A nanobody against a Burkholderiales peroxiredoxin, edit by edit

The target is a peroxiredoxin from Burkholderiales, possibly one domain of the full protein: MTASLWQRLATVLRRQRWRAHLGTLLTVMAVLVGAHLWQTRHVPSGPVPDLPLVLTSGETTTLHAWRARHPGQPVALHVWAEWCPICRTEEHSITRLHQDWPVLTLAMQSGSLQTVQKVLEKRQLPWNTAIDSQGTLARSLGVQSVPALLVIDVHGHVRAATVGYTSEIGMRLRMLWVRMVQ

The starting binder is a nanobody (VHH): QVQLQESGGGLVQAGGSLRLSCAASGRTFSIDIMGWFRQAPGKEREFVATVIVGDNLLVYADFVKGRFTLSRDNAKNMVYLQMNSLKPEDTAVYYCGAGGLRYWGGGRYPYDYWGQGTQVTVSS

A model of the two together, with the target as the first chain:
């Protein structure tokens, strides 16, 4: 009765500690998921509007025409700003993502085409960025803060979105997920 | 509460020119984009050209490079499409569109307001 009872009691106490740790983990995950959903609540999950685009190369196009250059693939739309410190931490991740996936970057509230060209040159970013000096294009996409990443499927639907910092792995997993479920 | 009125359409010989006008009235301070679309019989509405008002940036479809020029009179909320070197395949109803770009309205195009259209016919 002594050793068996102590073993059962110790197991119950250990099980309660694991349930408390599991409860804490689930609460933390629920908060993180809730914060993510709150941050992206204005980003639509449906078809994107065919926005007119002026790129830093001087090229003009529309979002549908730009996507049509990459048939059969999801595309990433990265919304950034020159004044955004968190956006600076993602520059290399976005550049590497662009080597394997179609990526369009959008500079919101970062000045004229010439100003953004100078920023990209100074930072050595090989991006062809769409200009959104007033932030109206970003707002039409439901993006209210930067950095943001939208993943648009072959049908023009936003299937994944993040706002705030996203790791390169997080970006790549979203691209793969959208490719699988599109 | 924006009304759009197109004008300037008509019949023209191949190689000729037309100038389309679009006048916006009503709550025009809310317009962030304004531009032109066209629709030939049996085809879907097709993008032609637009201006991003705040940036004064012009965007053209690939098929109109060098032939069409978009301009805007900011004071009058007028947008003009100068169409040169017209071809029979340019025959369509041309629509003026305008939108706010403030929040997505769910449509394929970011234009909330449309005019009645003006017919452009290019004869060979």
């Amino acid at each position: 009765m002594t050793a068996s009872l102590w073993q059962r009691l110790a197991t119950v106490l250990r099980r309660q500690r694991w349930r408390a740790h599991l409860g804490t983990l689930l609460t933390v995950m629920a908060v993180l998921v809730g914060a993510h959903l709150w941050q992206t609540r204005h980003v639509p999950s449906g078809p994107v509007p065919d926005l007119p685009l002026v790129l830093t190369s001087g090229e003009t196009t529309t979002l549908h025409a730009w996507r049509a250059r990459h048939p059969g693939q999801p595309v990433a739309l990265h919304v950034w700003a020159e004044w955004c410190p968190i956006c600076r931490t993602e520059e290399h991740s976005i550049t590497r993502l662009h080597q394997d996936w179609p990526v369009l970057t959008l500079a919101m509230q970062s000045g004229s085409l010439q100003t953004v060209q100078k920023v990209l040159e100074k930072r050595q970013l090989p991006w062809n960025t769409a200009i959104d000096s007033q932030g109206t294009l970003a707002r039409s996409l439901g993006v209210q803060s930067v950095p943001a990443l939208l993943v648009i499927d072959v049908h023009g639907h936003v299937r994944a979105a993040t706002v705030g910092y996203t790791s390169e792995i997080g970006m790549r997993l979203r691209m793969l997920w959208v490719r699988m479920v599109q | 509460q924006v009304q759009l009125q197109e004008s300037g359409g008509g019949l023209v010989q191949a190689g000729g020119s037309l100038r389309l006008s679009c006048a916006a009235s009503g709550r025009t301070f809310s317009i962030d984009i304004m531009g032109w679309f066209r629709q030939a019989p049996g085809k879907e509405r097709e993008f032609v050209a637009t201006v991003i008002v705040g940036d004064n940036l012009l965007v053209y479809a690939d098929f109109v490079k060098g032939r069409f020029t978009l301009s805007r009179d900011n004071a009058k909320n007028m947008v003009y499409l100068q169409m040169n070197s017209l071809k029979p395949e340019d025959t369509a109803v041309y629509y003026c569109g305008a939108g706010g770009l403030r929040y997505w309205g769910g449509g394929r195009y970011p234009y909330d307001y449309w005019g009645q259209g003006t017919q452009v016919t290019v004869s060979s």

Every structure and every binding change here comes from computation, and none is measured. Numbering runs sequentially along each chain, with no antibody scheme. All edits are to the binder, and each step is compared with the parent, the best design so far.

At the start, binder CDR2 lies against the target's strands, with T50, I52 and V59 gathered around target P52, and framework F47 rests on target T62. CDR3 follows the target loop from P44 to L51. Binder D32 and L101 meet the target helix at T136.

The first step combines I33V in CDR1 with L101F and R102K in CDR3, and is a large predicted loss for binding. In the parent, I33 grazes target P52, L101 rests on target T136 and S140, and R102 sits near the like-charged target R139. The variant has no reliable pose. Lysine keeps the positive charge and phenylalanine may crowd the helix, but the effects cannot be separated.

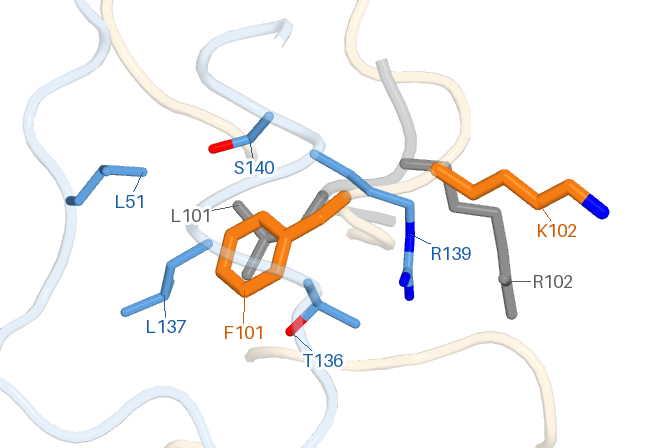
L101F and R102K by target T136, R139 and S140, with old side chains gray, new ones orange and target residues blue. Throughout, dashed lines are the polar contacts of just the one model drawn; the text goes by what most predictions agree on, which may be fewer bonds.

V59E, L101F and R108N may render the binder far less potent than the parent at binding the target, by prediction. V59 in CDR2 covers target P52, T60 and T61, while R108 in CDR3 makes a backbone-to-backbone hydrogen bond with target D50. No dependable placement emerges. Burying a charge at 59 could be costly, though L101F is also present again.

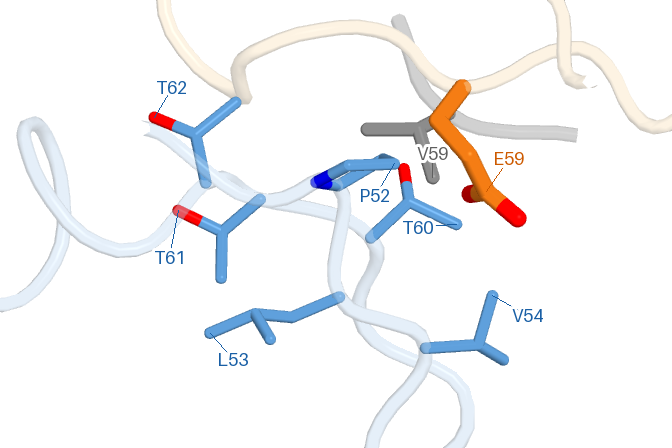
V59E with target P52, V54, T60 and T61.

Basically, G54L, D55T and W104N push predicted binding sharply downward. In CDR2, G54 brushes target Q134 and D55 hydrogen-bonds to target S133. In CDR3, W104 spreads over target P44 and G46 through P49, a surface asparagine is too small to cover. That is only one possible cause, and the new pose is too uncertain to read.

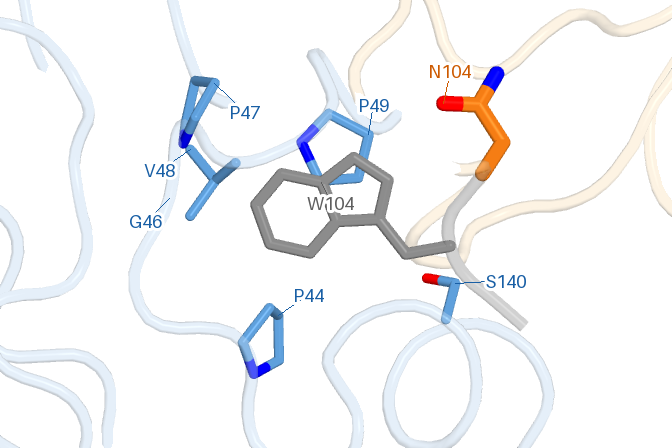
W104N, laid onto the parent's pose, with target P44 and G46 through P49.

I33T, L57T and Y109E together are a large computed loss. L57 in CDR2 lies on target V54 and I131, and Y109 in CDR3 on target D50. Threonine offers less hydrophobic surface, and glutamate could face an aspartate. Either might explain why the variant finds no convincing position.

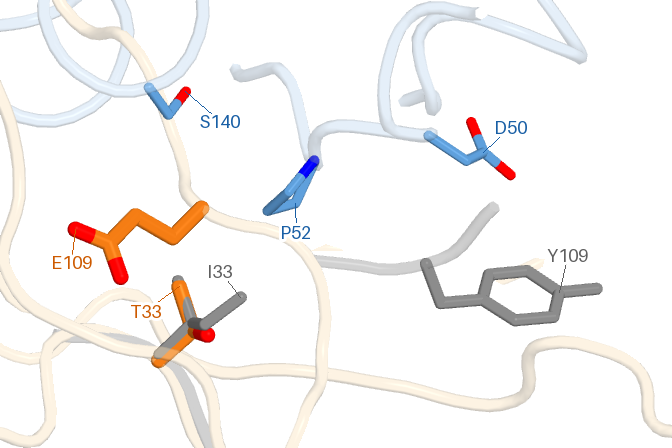
Y109E and I33T, laid onto the parent's pose, with target D50 and P52.

P110L alone is predicted to leave the binder far less potent. P110 in CDR3 nestles against target P49, D50 and L51, and with leucine the complex becomes uncertain. In this parent, the proline's fit or rigidity seems to matter.

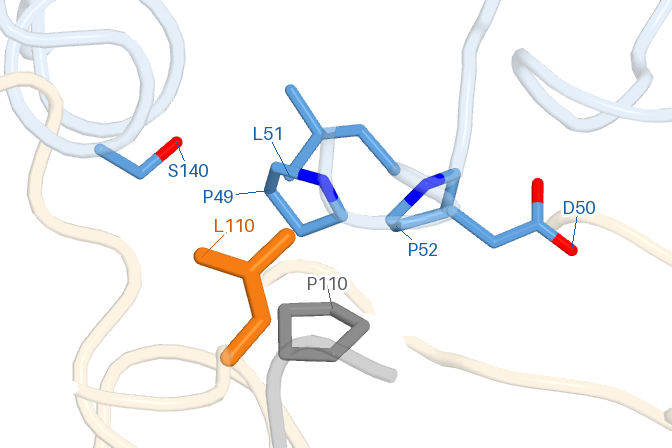
P110L, laid onto the parent's pose, with target P49, D50 and L51.

L58A pushes modelled binding steeply downward. This CDR2 leucine only skims target V54 and T60, so its contacts do not explain the loss of a trustworthy pose. It may support its neighbours, binder L57 and V59.

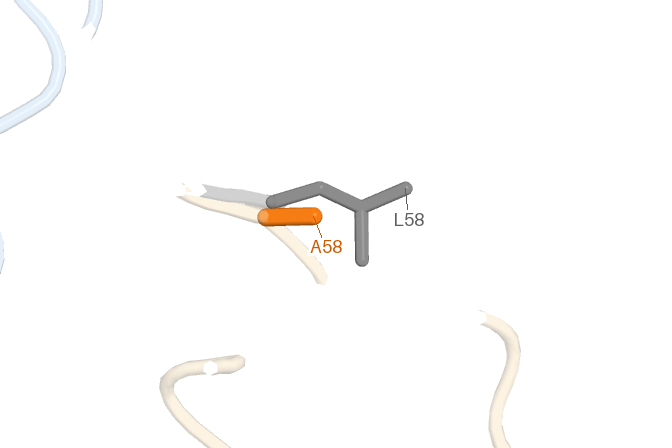
L58A, with no target residue close enough to draw.

I52R, D55V and Y109N are a large loss for predicted binding, again without a settled pose. Binder I52 sits on target P52, a nonpolar spot ill suited to arginine. Valine cannot make D55's side-chain hydrogen bond, and asparagine removes the ring lying on target D50. Any of these could contribute.

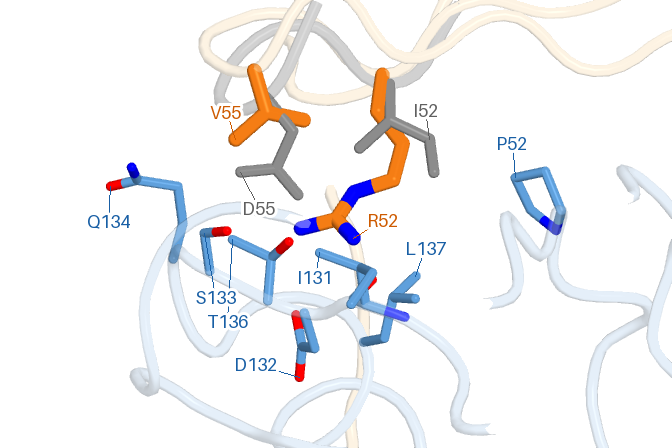
I52R and D55V, laid onto the parent's pose, with target P52 and I131 through Q134.

I33F, W104F and P110L are expected to make the binder more potent, and this variant becomes the parent. The pose shifts. Where I33 hardly reached target P52, F33 presses against target P52, T136 and L137. F104 has no consistent contact in place of the tryptophan's broad one, and L110 keeps target P49 and L51 but drops D50.

Elsewhere, binder D55 gives up its earlier hydrogen bond to target S133, gains one to the backbone of target Q134, and nears the like-charged target D132. Binder L101 leaves target S140, and R102 moves away from target R139. An aromatic ring filling the space between strand and helix is a plausible source of the gain, but no variant isolates it. Since P110L alone was a large loss, its effect evidently depends on its companions.

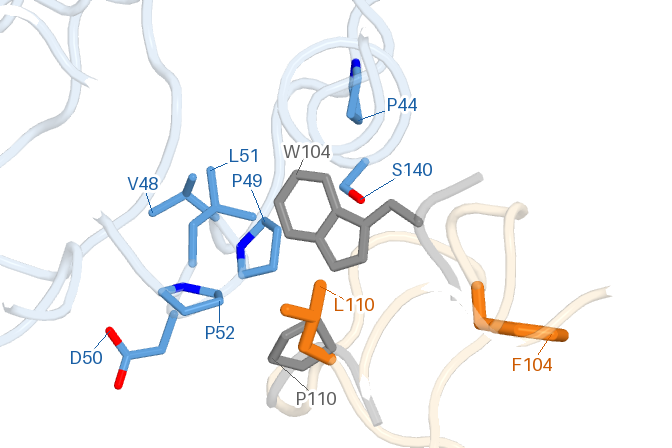
P110L and W104F with target P44 and V48 through P52.

G107D, R108S and L110F, all in CDR3, push computed binding far downward. G107 lightly touches target P47 and P49, R108 already lacks a regular partner in this parent, and L110 rests on target P49 and L51. None of the replacements holds a contact. Losing the leucine's fit, or the glycine's flexibility, may be responsible.

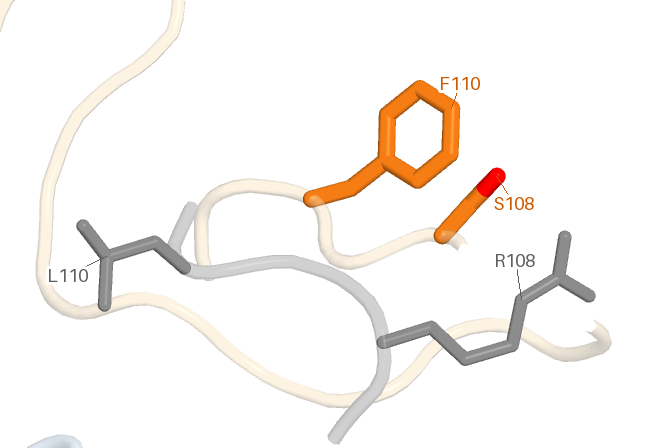
L110F and R108S, with the parent laid onto the new pose and no target residue close enough to draw.

F29D, F33Y and L110P are a large predicted loss, and no reliable complex forms. F29 in CDR1 has no lasting target contact but may help hold its loop. Tyrosine adds a hydroxyl to the ring lying on target P52, T136 and L137, and the returning proline may not suit the shifted pose. The individual costs are unknown.

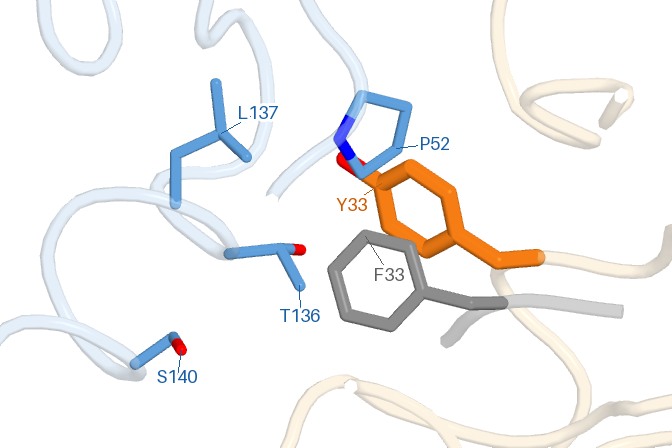
F33Y with target P52, T136 and L137.

M34I may leave the binder about as potent as the parent, going by the prediction. Neither side chain at this CDR1 position engages the target consistently, which fits a neutral hydrophobic swap. The parent keeps methionine.

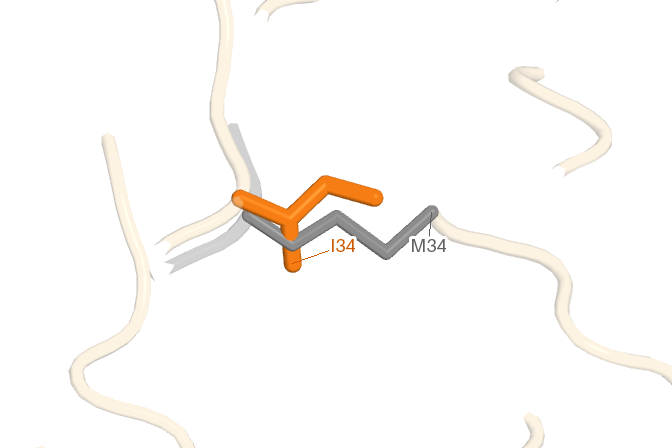
M34I, with no target residue close enough to draw.

Basically, D55Q pushes predicted binding downward. D55 lies on target S133 and hydrogen-bonds to the backbone of target S133 and Q134. Glutamine removes the like-charge pairing with target D132, touches that residue and keeps the S133 contacts, but loses the Q134 bond. The short aspartate's fit to this backbone appears to outweigh the repulsion.

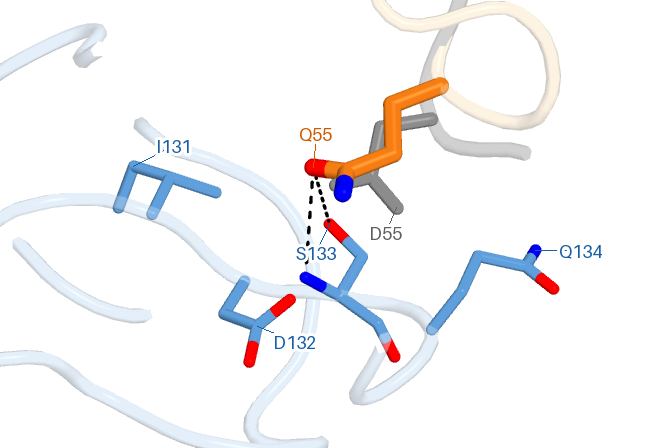
D55Q with target D132, S133 and Q134.

F33L, I52V and L101Q are a large loss for modelled binding. The first two shrink side chains that meet target P52, and the third makes a polar residue of a leucine that now leans on target R139. Thinner hydrophobic packing is a reasonable guess, though the variant has no dependable pose to confirm it.

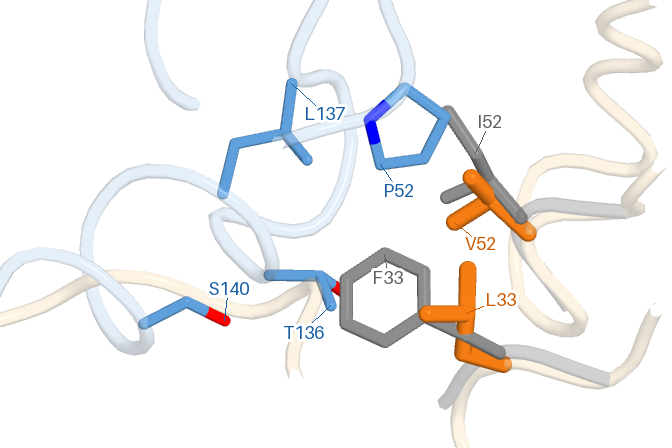
F33L and I52V, laid onto the parent's pose, with target P52, T136 and L137.

D55Y is predicted to render the binder far less potent, and its placement becomes uncertain. A bulky ring probably cannot reproduce the aspartate's bonds to the backbone of target S133 and Q134. As with glutamine, removing the charge brings no net benefit.

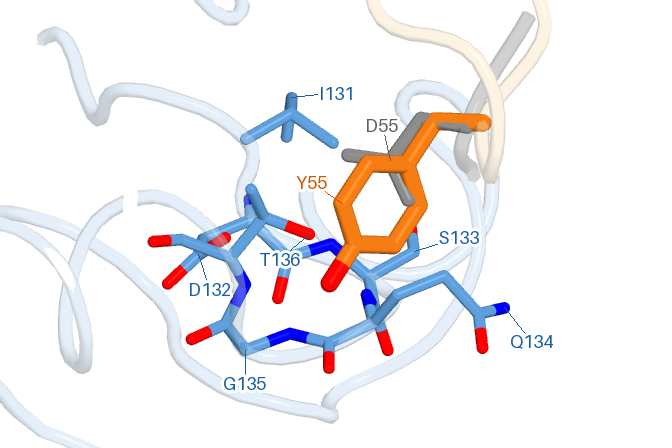
D55Y, laid onto the parent's pose, with target D132, S133 and Q134.

V59Y pushes expected binding sharply downward. Valine fits against target P52 and T60 in this parent, whereas tyrosine yields no credible pose. The space over these strands likely suits a compact side chain.

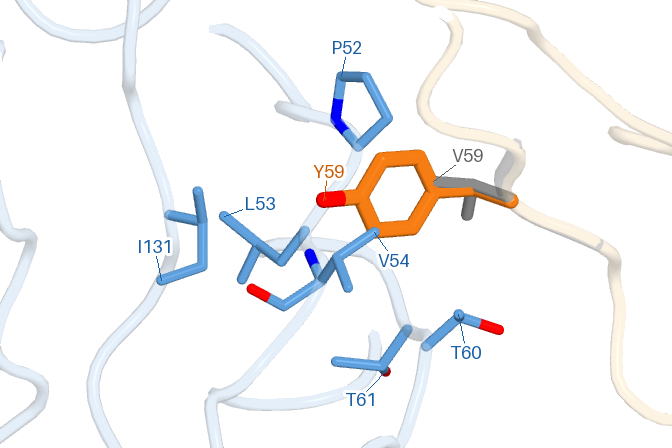
V59Y, laid onto the parent's pose, with target P52, V54 and T60.

G54P is a gain for predicted binding and is carried forward. Glycine scarcely reaches target Q134, while proline settles against target Q134 and T136. The ring adds contact surface and may also stiffen CDR2 beside binder D55.

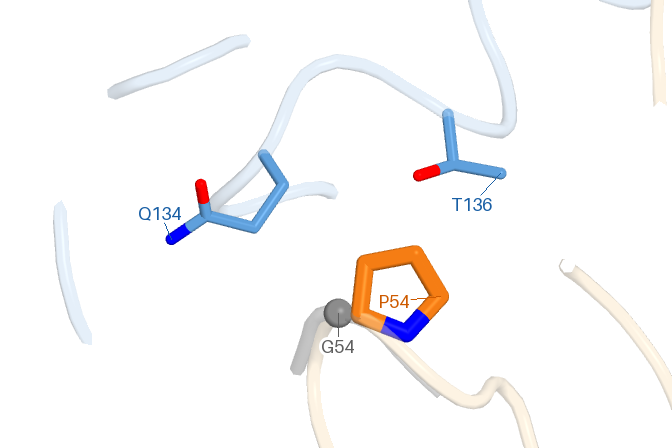
G54P with target Q134 and T136.

Y109K may make the binder more potent than the parent, as computed, and it too is kept. Neither tyrosine nor lysine holds a target contact at this stage, so the contacts do not explain the gain. Longer-range attraction to target D50 is possible but unproven.

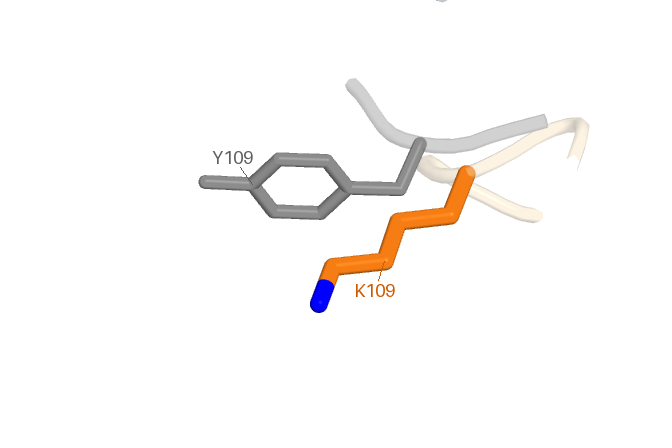
Y109K, with no target residue close enough to draw.

The best design overall carries I33F, G54P, W104F, Y109K and P110L. Its predicted binding is far better than the start's, and its interface is modelled with confidence. Here binder F104 reaches target H42, G142 and Q144, L101 is back on target S140, and framework Y60 makes a backbone hydrogen bond to target T60.

The final sequence is: QVQLQESGGGLVQAGGSLRLSCAASGRTFSIDFMGWFRQAPGKEREFVATVIVPDNLLVYADFVKGRFTLSRDNAKNMVYLQMNSLKPEDTAVYYCGAGGLRYFGGGRKLYDYWGQGTQVTVSS

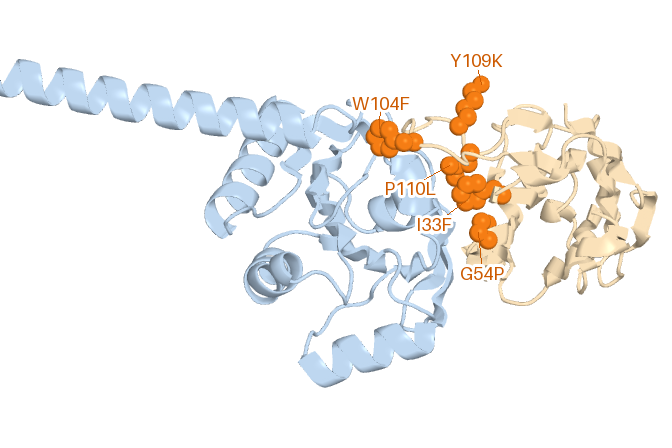
The final complex, with the target pale blue, the binder pale orange and side chains that differ from the start as orange spheres.

For this target, the predictions favor a hydrophobic cluster around target P52. Binder F33 bridges it to the helix at target T136 and L137, with T50, I52 and a compact V59 alongside, and L57 covers target V54 and I131. At target S133 and Q134, they favor proline at binder 54 and a short hydrogen-bonding aspartate at 55, despite target D132 nearby. In CDR3 they favor lysine at 109, and leucine at 110 against target P49 and L51, though the leucine is supported only alongside F33 and F104.

They disfavor glutamine or tyrosine at binder 55, tyrosine at 59, and trimming L58 to alanine. Charged or polar replacements within the hydrophobic contacts also look unfavorable, although that evidence comes only from combined edits.